Antibody recognition of a charged helical surface on human Tankyrase-1

The site considered here, on human Tankyrase-1, posed a problem of mixed chemistry. Acidic and basic side chains lay close together on its helices, beside histidines, a tyrosine and a glycine that left the backbone exposed. A binder had to accommodate both signs of charge while compensating for the water it displaced from polar groups. All structures and binding outcomes described here were computed, and none was measured.

The target sequence was: SNAERKEGEVAGLDMNISQFLKSLGLEHLRDIFETEQITLRVLADMGHEELKEIGINAYGHRHKLIKGVERLLGGQQGT

The starting antibody Fv was: VH: EVQLVESGGGLVKPGGSLKLSCAASGFTFSKYDMSWVRQSPEKRLEWVATILPNGNNAYYPDSVKGRFTISRDNAKNTLYLQMSSLRSDDTAIYYCTRNDDDDHPEYYWGQGTILTVSS VL: DIVVTQSPKFMSTSAGDRVSITCKARQDLESFINWYQQKPGQSPKLLIYRASNRYTGVPDRFTGSGSGTDFTLTISSVQSEDVADYFCQQYLYSPTTFGAGTKLELK

The prefixes H: and L: mark the binder's heavy and light chains, and unprefixed residues belong to the target. Numbering runs sequentially along each chain, without an antibody numbering scheme. In the starting model, H:Asp33 formed a salt bridge with Lys52, and H:Asp101 with Lys52 and Arg62. The light chain covered the stretch from Ala58 to Lys64, where L:Glu30 paired with the lysine. Each step applied substitutions to the current lead, initially this starting design, and was judged against it.

The first step, H:p.Leu52Asn/L:p.Ser94Lys, lowered predicted affinity. H:Leu52 had rested against Lys52 and Glu53, and L:Ser94 against Ala58. The variant could not be placed reliably, so lost nonpolar contact and crowding by the longer lysine remained only possible explanations.

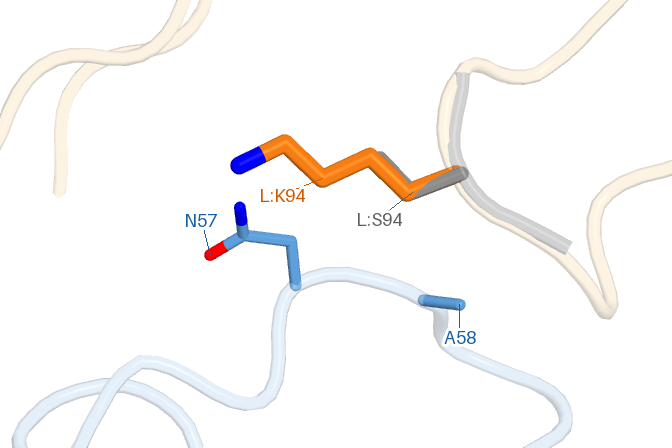
L:p.Ser94Lys near Asn57 and Ala58, with the variant overlaid on the earlier pose, the old side chain gray, the new one orange and target residues blue. Only one of the repeated predictions is pictured each time, with dashes for its possible hydrogen bonds; the discussion ignores those that don't recur across predictions.

With H:p.Asn54Tyr/H:p.Asp101Gly/L:p.Tyr93Phe, computed binding went down. H:Asn54 and L:Tyr93 had been peripheral, whereas H:Asp101 had touched His48 and paired with Lys52 and Arg62. No dependable pose emerged, but removing that side chain in favor of flexible glycine was a plausible cause.

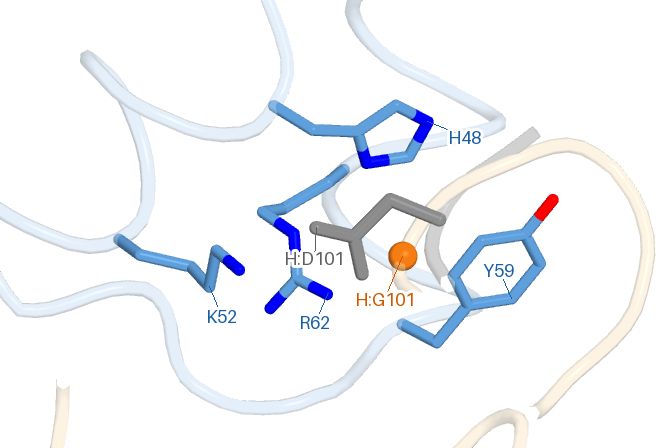
H:p.Asp101Gly with His48, Lys52, Tyr59 and Arg62.

The combination H:p.Asp33Glu/H:p.Asn57His/H:p.Asp101Tyr/L:p.Leu92Phe was predicted to stabilize the complex and became the current lead. H:Glu33 preserved the salt bridge to Lys52. H:Tyr101 gave up the aspartate's salt bridges but kept its backbone hydrogen bond to His48 and lay against His48 and Glu49. H:His57 contacted Glu53 more fully, and L:Phe92 extended from Gly60 and His61 to Lys64. Broader coverage by rings may have outweighed the lost ion pairs and a lost L:Arg50 hydrogen bond to His63, although no substitution could be credited individually.

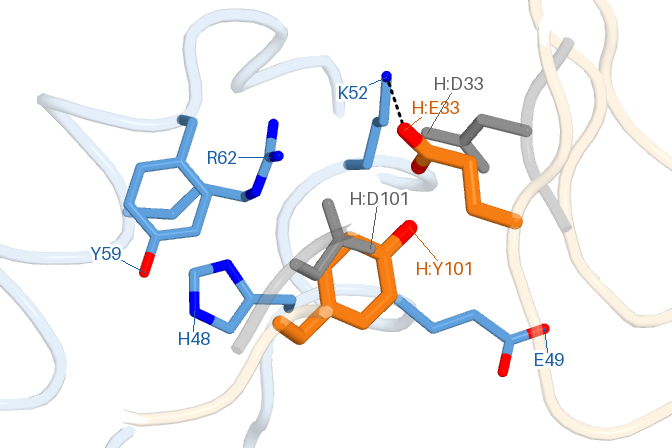
H:p.Asp101Tyr/H:p.Asp33Glu with His48, Glu49, Lys52, Tyr59 and Arg62.

Predicted affinity was far lower for L:p.Phe32Thr/L:p.Arg50Met/L:p.Tyr93Ala. L:Phe32 had covered Gly60, His63 and Lys64, with L:Arg50 also against His63. The new arrangement was uncertain, but a small threonine would be unlikely to span the same surface.

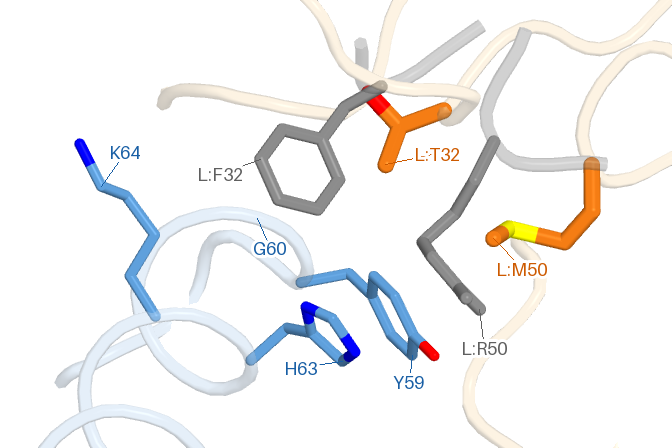
L:p.Phe32Thr/L:p.Arg50Met with Tyr59, Gly60, His63 and Lys64.

Next, H:p.Glu33Pro/H:p.Tyr101Leu/L:p.Glu30Arg was predicted to destabilize the complex greatly. It removed the acidic partners of Lys52 and Lys64 along with the ring beside His48. An arginine facing Lys64 could also have caused repulsion, though no trustworthy pose was available to show this.

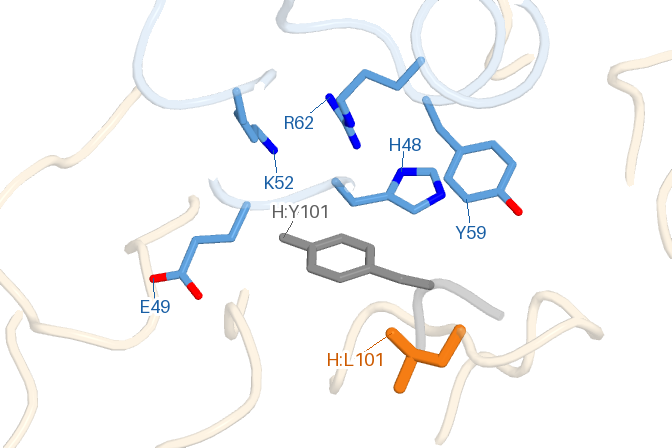
H:p.Tyr101Leu, overlaid on the earlier pose, with His48, Glu49, Lys52, Tyr59 and Arg62.

For H:p.Leu52Tyr/H:p.Asp100Glu/H:p.Tyr101Phe, computed binding fell sharply. H:Phe101 no longer engaged His48 or Glu49, and H:Glu100 found no stable partner. H:Tyr52 gained a hydrogen bond to Asn57 but left Glu53, as did H:His57. New bonds to the target's loop apparently failed to compensate for withdrawal from its helix.

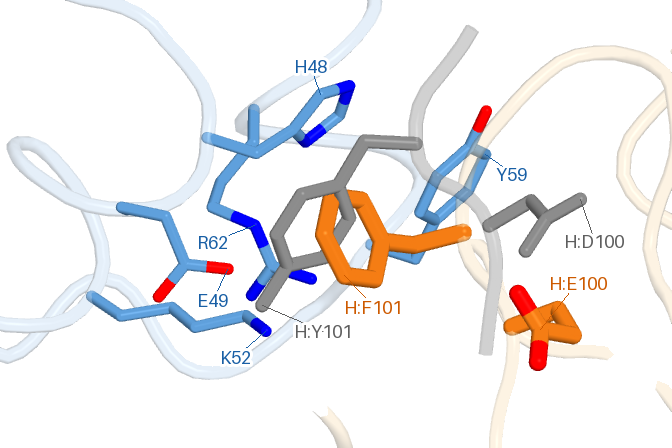
H:p.Tyr101Phe/H:p.Asp100Glu with His48, Glu49, Lys52, Tyr59 and Arg62.

The step H:p.His57Asn/H:p.Asn99Glu/H:p.Tyr101Asp/H:p.Asp103Arg gave lower predicted affinity. The restored H:Asp101 did not recover its original salt bridges, H:Asn57 only grazed Glu53, and H:Glu99 made no lasting contact. H:Arg103 exchanged a salt bridge to Lys67 for contact with His48 and Tyr59, which seemingly did not make up for the missing rings.

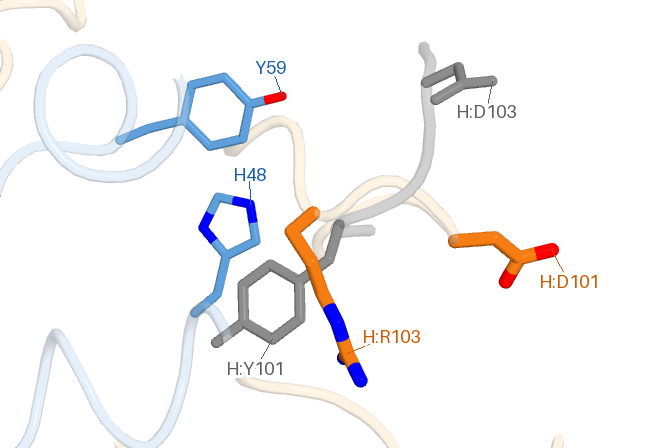
H:p.Tyr101Asp/H:p.Asp103Arg with His48 and Tyr59, the old binder overlaid on the new pose.

After H:p.Asp103Asn/H:p.Pro105Ala, computed binding was essentially unchanged, and the current lead was retained. A hydrogen bond replaced the salt bridge to Lys67, while alanine touched Tyr59 as proline had. Neither the charge nor the proline ring appeared essential.

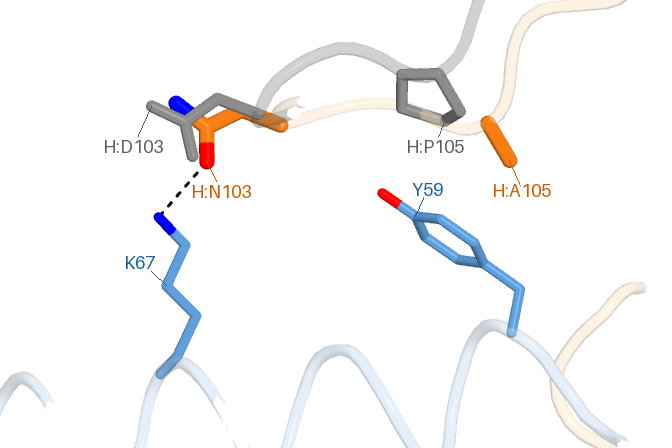
H:p.Asp103Asn/H:p.Pro105Ala with Tyr59 and Lys67.

With H:p.Asp103Arg/L:p.Glu30Asp/L:p.Phe32Tyr, computed binding went up, and all three substitutions were carried forward. L:Tyr32 kept a ring over Gly60 and His63 and added hydrogen bonds to His63 and the Lys64 backbone. The shorter L:Asp30 still paired with Lys64, whereas H:Arg103 left Lys67 and only brushed Tyr59. Some heavy-chain contacts with Lys52 and Tyr59 were lost, making the new hydroxyl an attractive but unproven explanation.

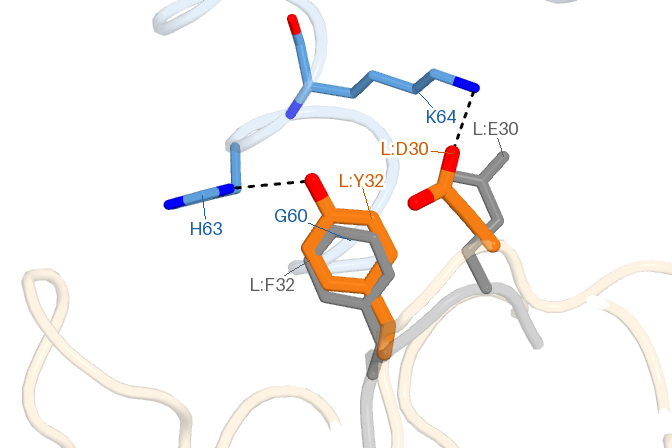
L:p.Phe32Tyr/L:p.Glu30Asp with Gly60, His63 and Lys64.

The set H:p.Pro53Ala/H:p.Asn99Glu/H:p.Asp100Thr/L:p.Tyr32Phe was predicted to destabilize the complex. H:Ala53 traded proline's contact with Glu49 for a backbone hydrogen bond, while H:Glu99 and H:Thr100 had little or no contact. L:Phe32 stayed in place without the tyrosine's hydrogen bonds, consistent with a useful role for the hydroxyl.

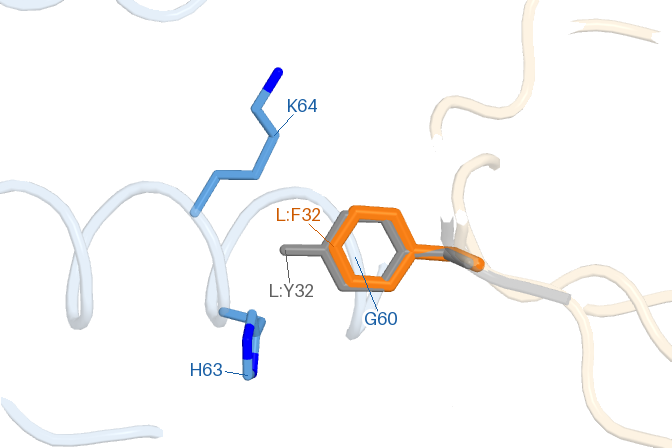
L:p.Tyr32Phe with Gly60, His63 and Lys64.

Predicted affinity was also lower with H:p.Leu52Ser/L:p.Tyr32Phe. The same hydrogen bonds disappeared, although the ring now reached Tyr59. H:Ser52 lost the leucine's contact with Glu53, and H:Glu33 sat close to the like-charged Glu49. Either substitution could have been responsible.

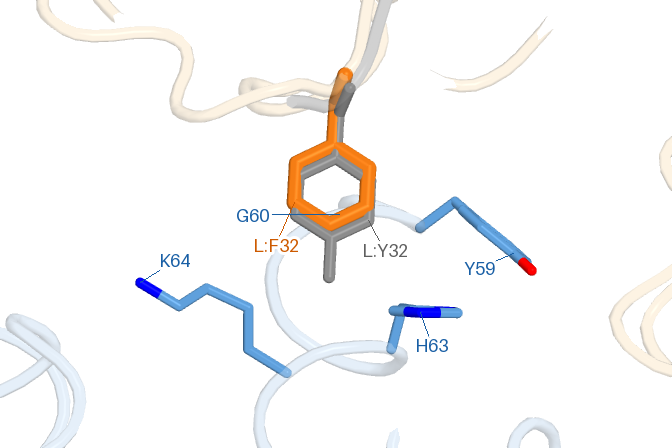
L:p.Tyr32Phe with Tyr59, Gly60, His63 and Lys64.

Computed binding dropped steeply with H:p.His57Asn/H:p.Asp100Ser/H:p.Tyr101Asp/L:p.Tyr32Phe. Contact with Glu53 loosened, H:Asp101 left His48 and Glu49, and H:Ser100 remained marginal. L:Arg50 regained its hydrogen bond to His63 as L:Phe32 lost one, but weakening both chains' contacts together probably cost more.

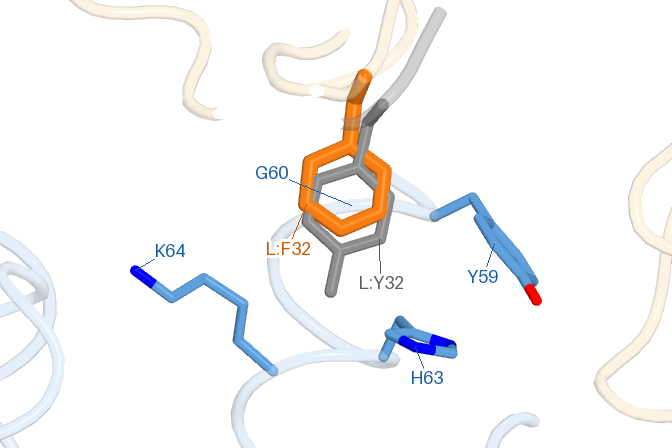
L:p.Tyr32Phe beside Tyr59, Gly60, His63 and Lys64.

The pair H:p.Asn99Glu/L:p.Tyr91Glu raised predicted affinity and became the current lead. H:Glu99 had no persistent target contact, and L:Glu91 retained both the contact with Tyr59 and the backbone hydrogen bond to Gly60. H:Tyr59 recovered its hydrogen bond to the Lys52 backbone, while L:Tyr32 reached Tyr59 and lost its bond to Lys64. These contacts did not clearly explain the gain, though added negative charge may have suited the site's basic residues.

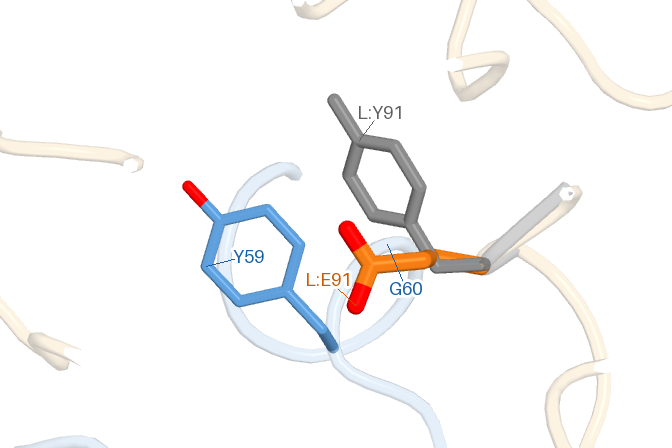
L:p.Tyr91Glu with Tyr59 and Gly60.

For H:p.Thr50Asn/H:p.Leu52Phe/H:p.Tyr59Lys/L:p.Ser94Tyr, predicted affinity stayed about level, and the substitutions were not kept. H:Lys59 lost the tyrosine's hold on Lys52, but H:Asn50 formed a hydrogen bond to that residue and H:Phe52 spread across Glu49, Lys52 and Glu53. L:Tyr94 contacted Asn57 and Ala58 as serine had. Gains and losses may have cancelled.

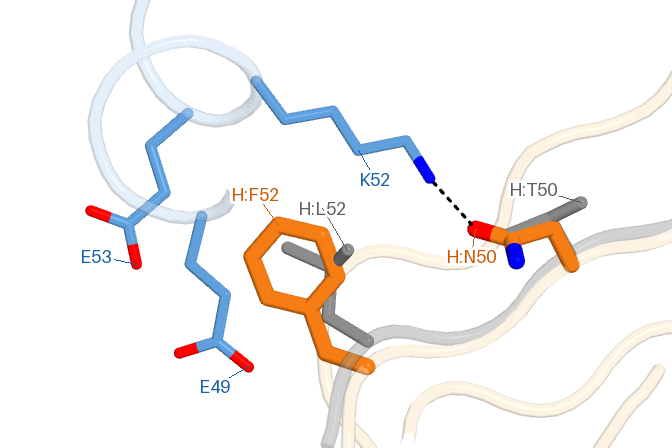
H:p.Leu52Phe/H:p.Thr50Asn with Glu49, Lys52 and Glu53.

The substitutions H:p.Thr50Ile/H:p.Leu52Met/H:p.Tyr59Arg were predicted to destabilize the complex severely. The binder shifted, taking H:Met52 to His28 and H:Arg59 to Gly25 and Glu27, while H:His57 left Glu53. Nonpolar H:Ile50 could not offer Lys52 the hydrogen bond that asparagine had, so the loss of H:Tyr59 perhaps went uncompensated.

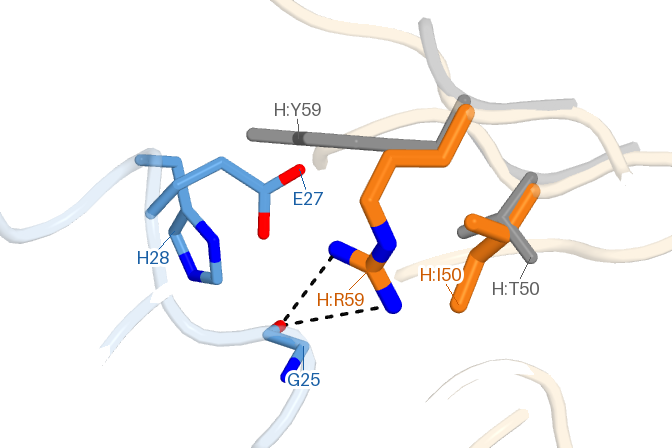
H:p.Tyr59Arg/H:p.Thr50Ile with Gly25, Glu27 and His28, the old binder overlaid on the new pose.

With H:p.Tyr59Phe/L:p.Tyr32Val/L:p.Tyr93His/L:p.Ser94Tyr, predicted affinity was much lower. H:Phe59 lacked a hydroxyl to offer the Lys52 backbone, and L:Val32 lacked the ring that had spanned Tyr59, Gly60, His63 and Lys64. These were likelier causes than the peripheral L:His93 or the previously accommodated L:Tyr94, but the pose was too uncertain to tell.

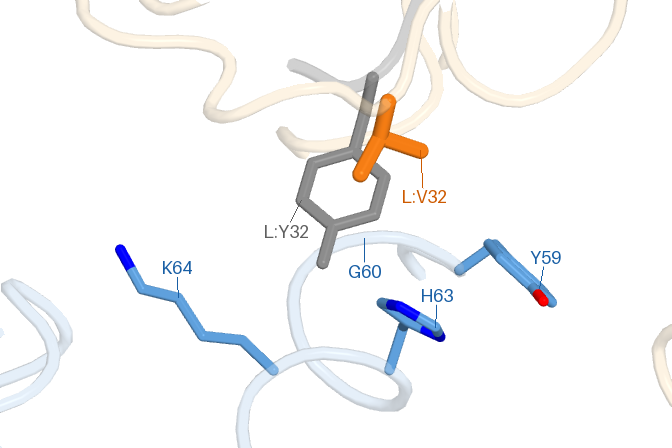
L:p.Tyr32Val with Tyr59, Gly60, His63 and Lys64.

The best design overall combined H:p.Asp33Glu/H:p.Asn57His/H:p.Asn99Glu/H:p.Asp101Tyr/H:p.Asp103Arg with L:p.Glu30Asp/L:p.Phe32Tyr/L:p.Tyr91Glu/L:p.Leu92Phe. Its interface was modelled with confidence, and its predicted affinity was far higher than that of the starting design.

Its sequence was: VH: EVQLVESGGGLVKPGGSLKLSCAASGFTFSKYEMSWVRQSPEKRLEWVATILPNGNHAYYPDSVKGRFTISRDNAKNTLYLQMSSLRSDDTAIYYCTREDYDRHPEYYWGQGTILTVSS VL: DIVVTQSPKFMSTSAGDRVSITCKARQDLDSYINWYQQKPGQSPKLLIYRASNRYTGVPDRFTGSGSGTDFTLTISSVQSEDVADYFCQQEFYSPTTFGAGTKLELK

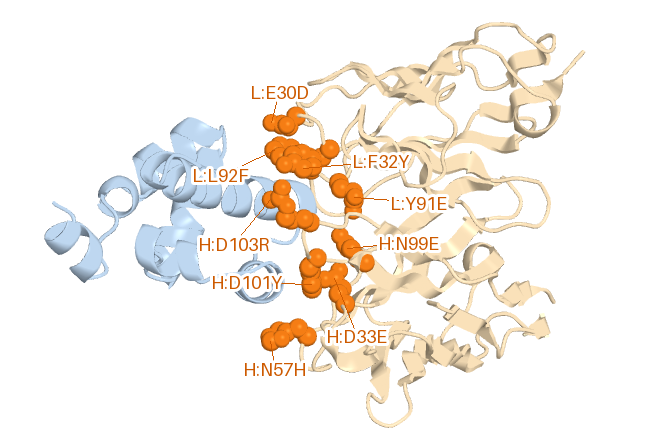
The whole final complex, with the target pale blue, the binder pale orange and side chains differing from the start as orange spheres.

Taken together, the predictions favored an acidic partner for each of two target lysines, with rings covering the neighboring surface. On the heavy chain, this meant H:Glu33 opposite Lys52, H:Tyr101 against His48, H:His57 and a nonpolar residue such as H:Leu52 against Glu53, and a hydrogen bond to Lys52 such as that from H:Tyr59. On the light chain, it meant L:Asp30 opposite Lys64, L:Tyr32 covering Gly60 and bonding to His63, and L:Phe92 over Gly60, His61 and Lys64. L:Glu91 and L:Phe92 also engaged Gly60 and His61 through their backbones, while H:103 and L:94 accommodated varied side chains. Because substitutions always came in groups, these preferences remained inferences. The predictions argued against shrinking L:Tyr32 or removing its hydroxyl, replacing H:Tyr101, putting small polar residues at H:52, and removing or reversing the charges that faced Lys52 and Lys64 from H:33 and L:30.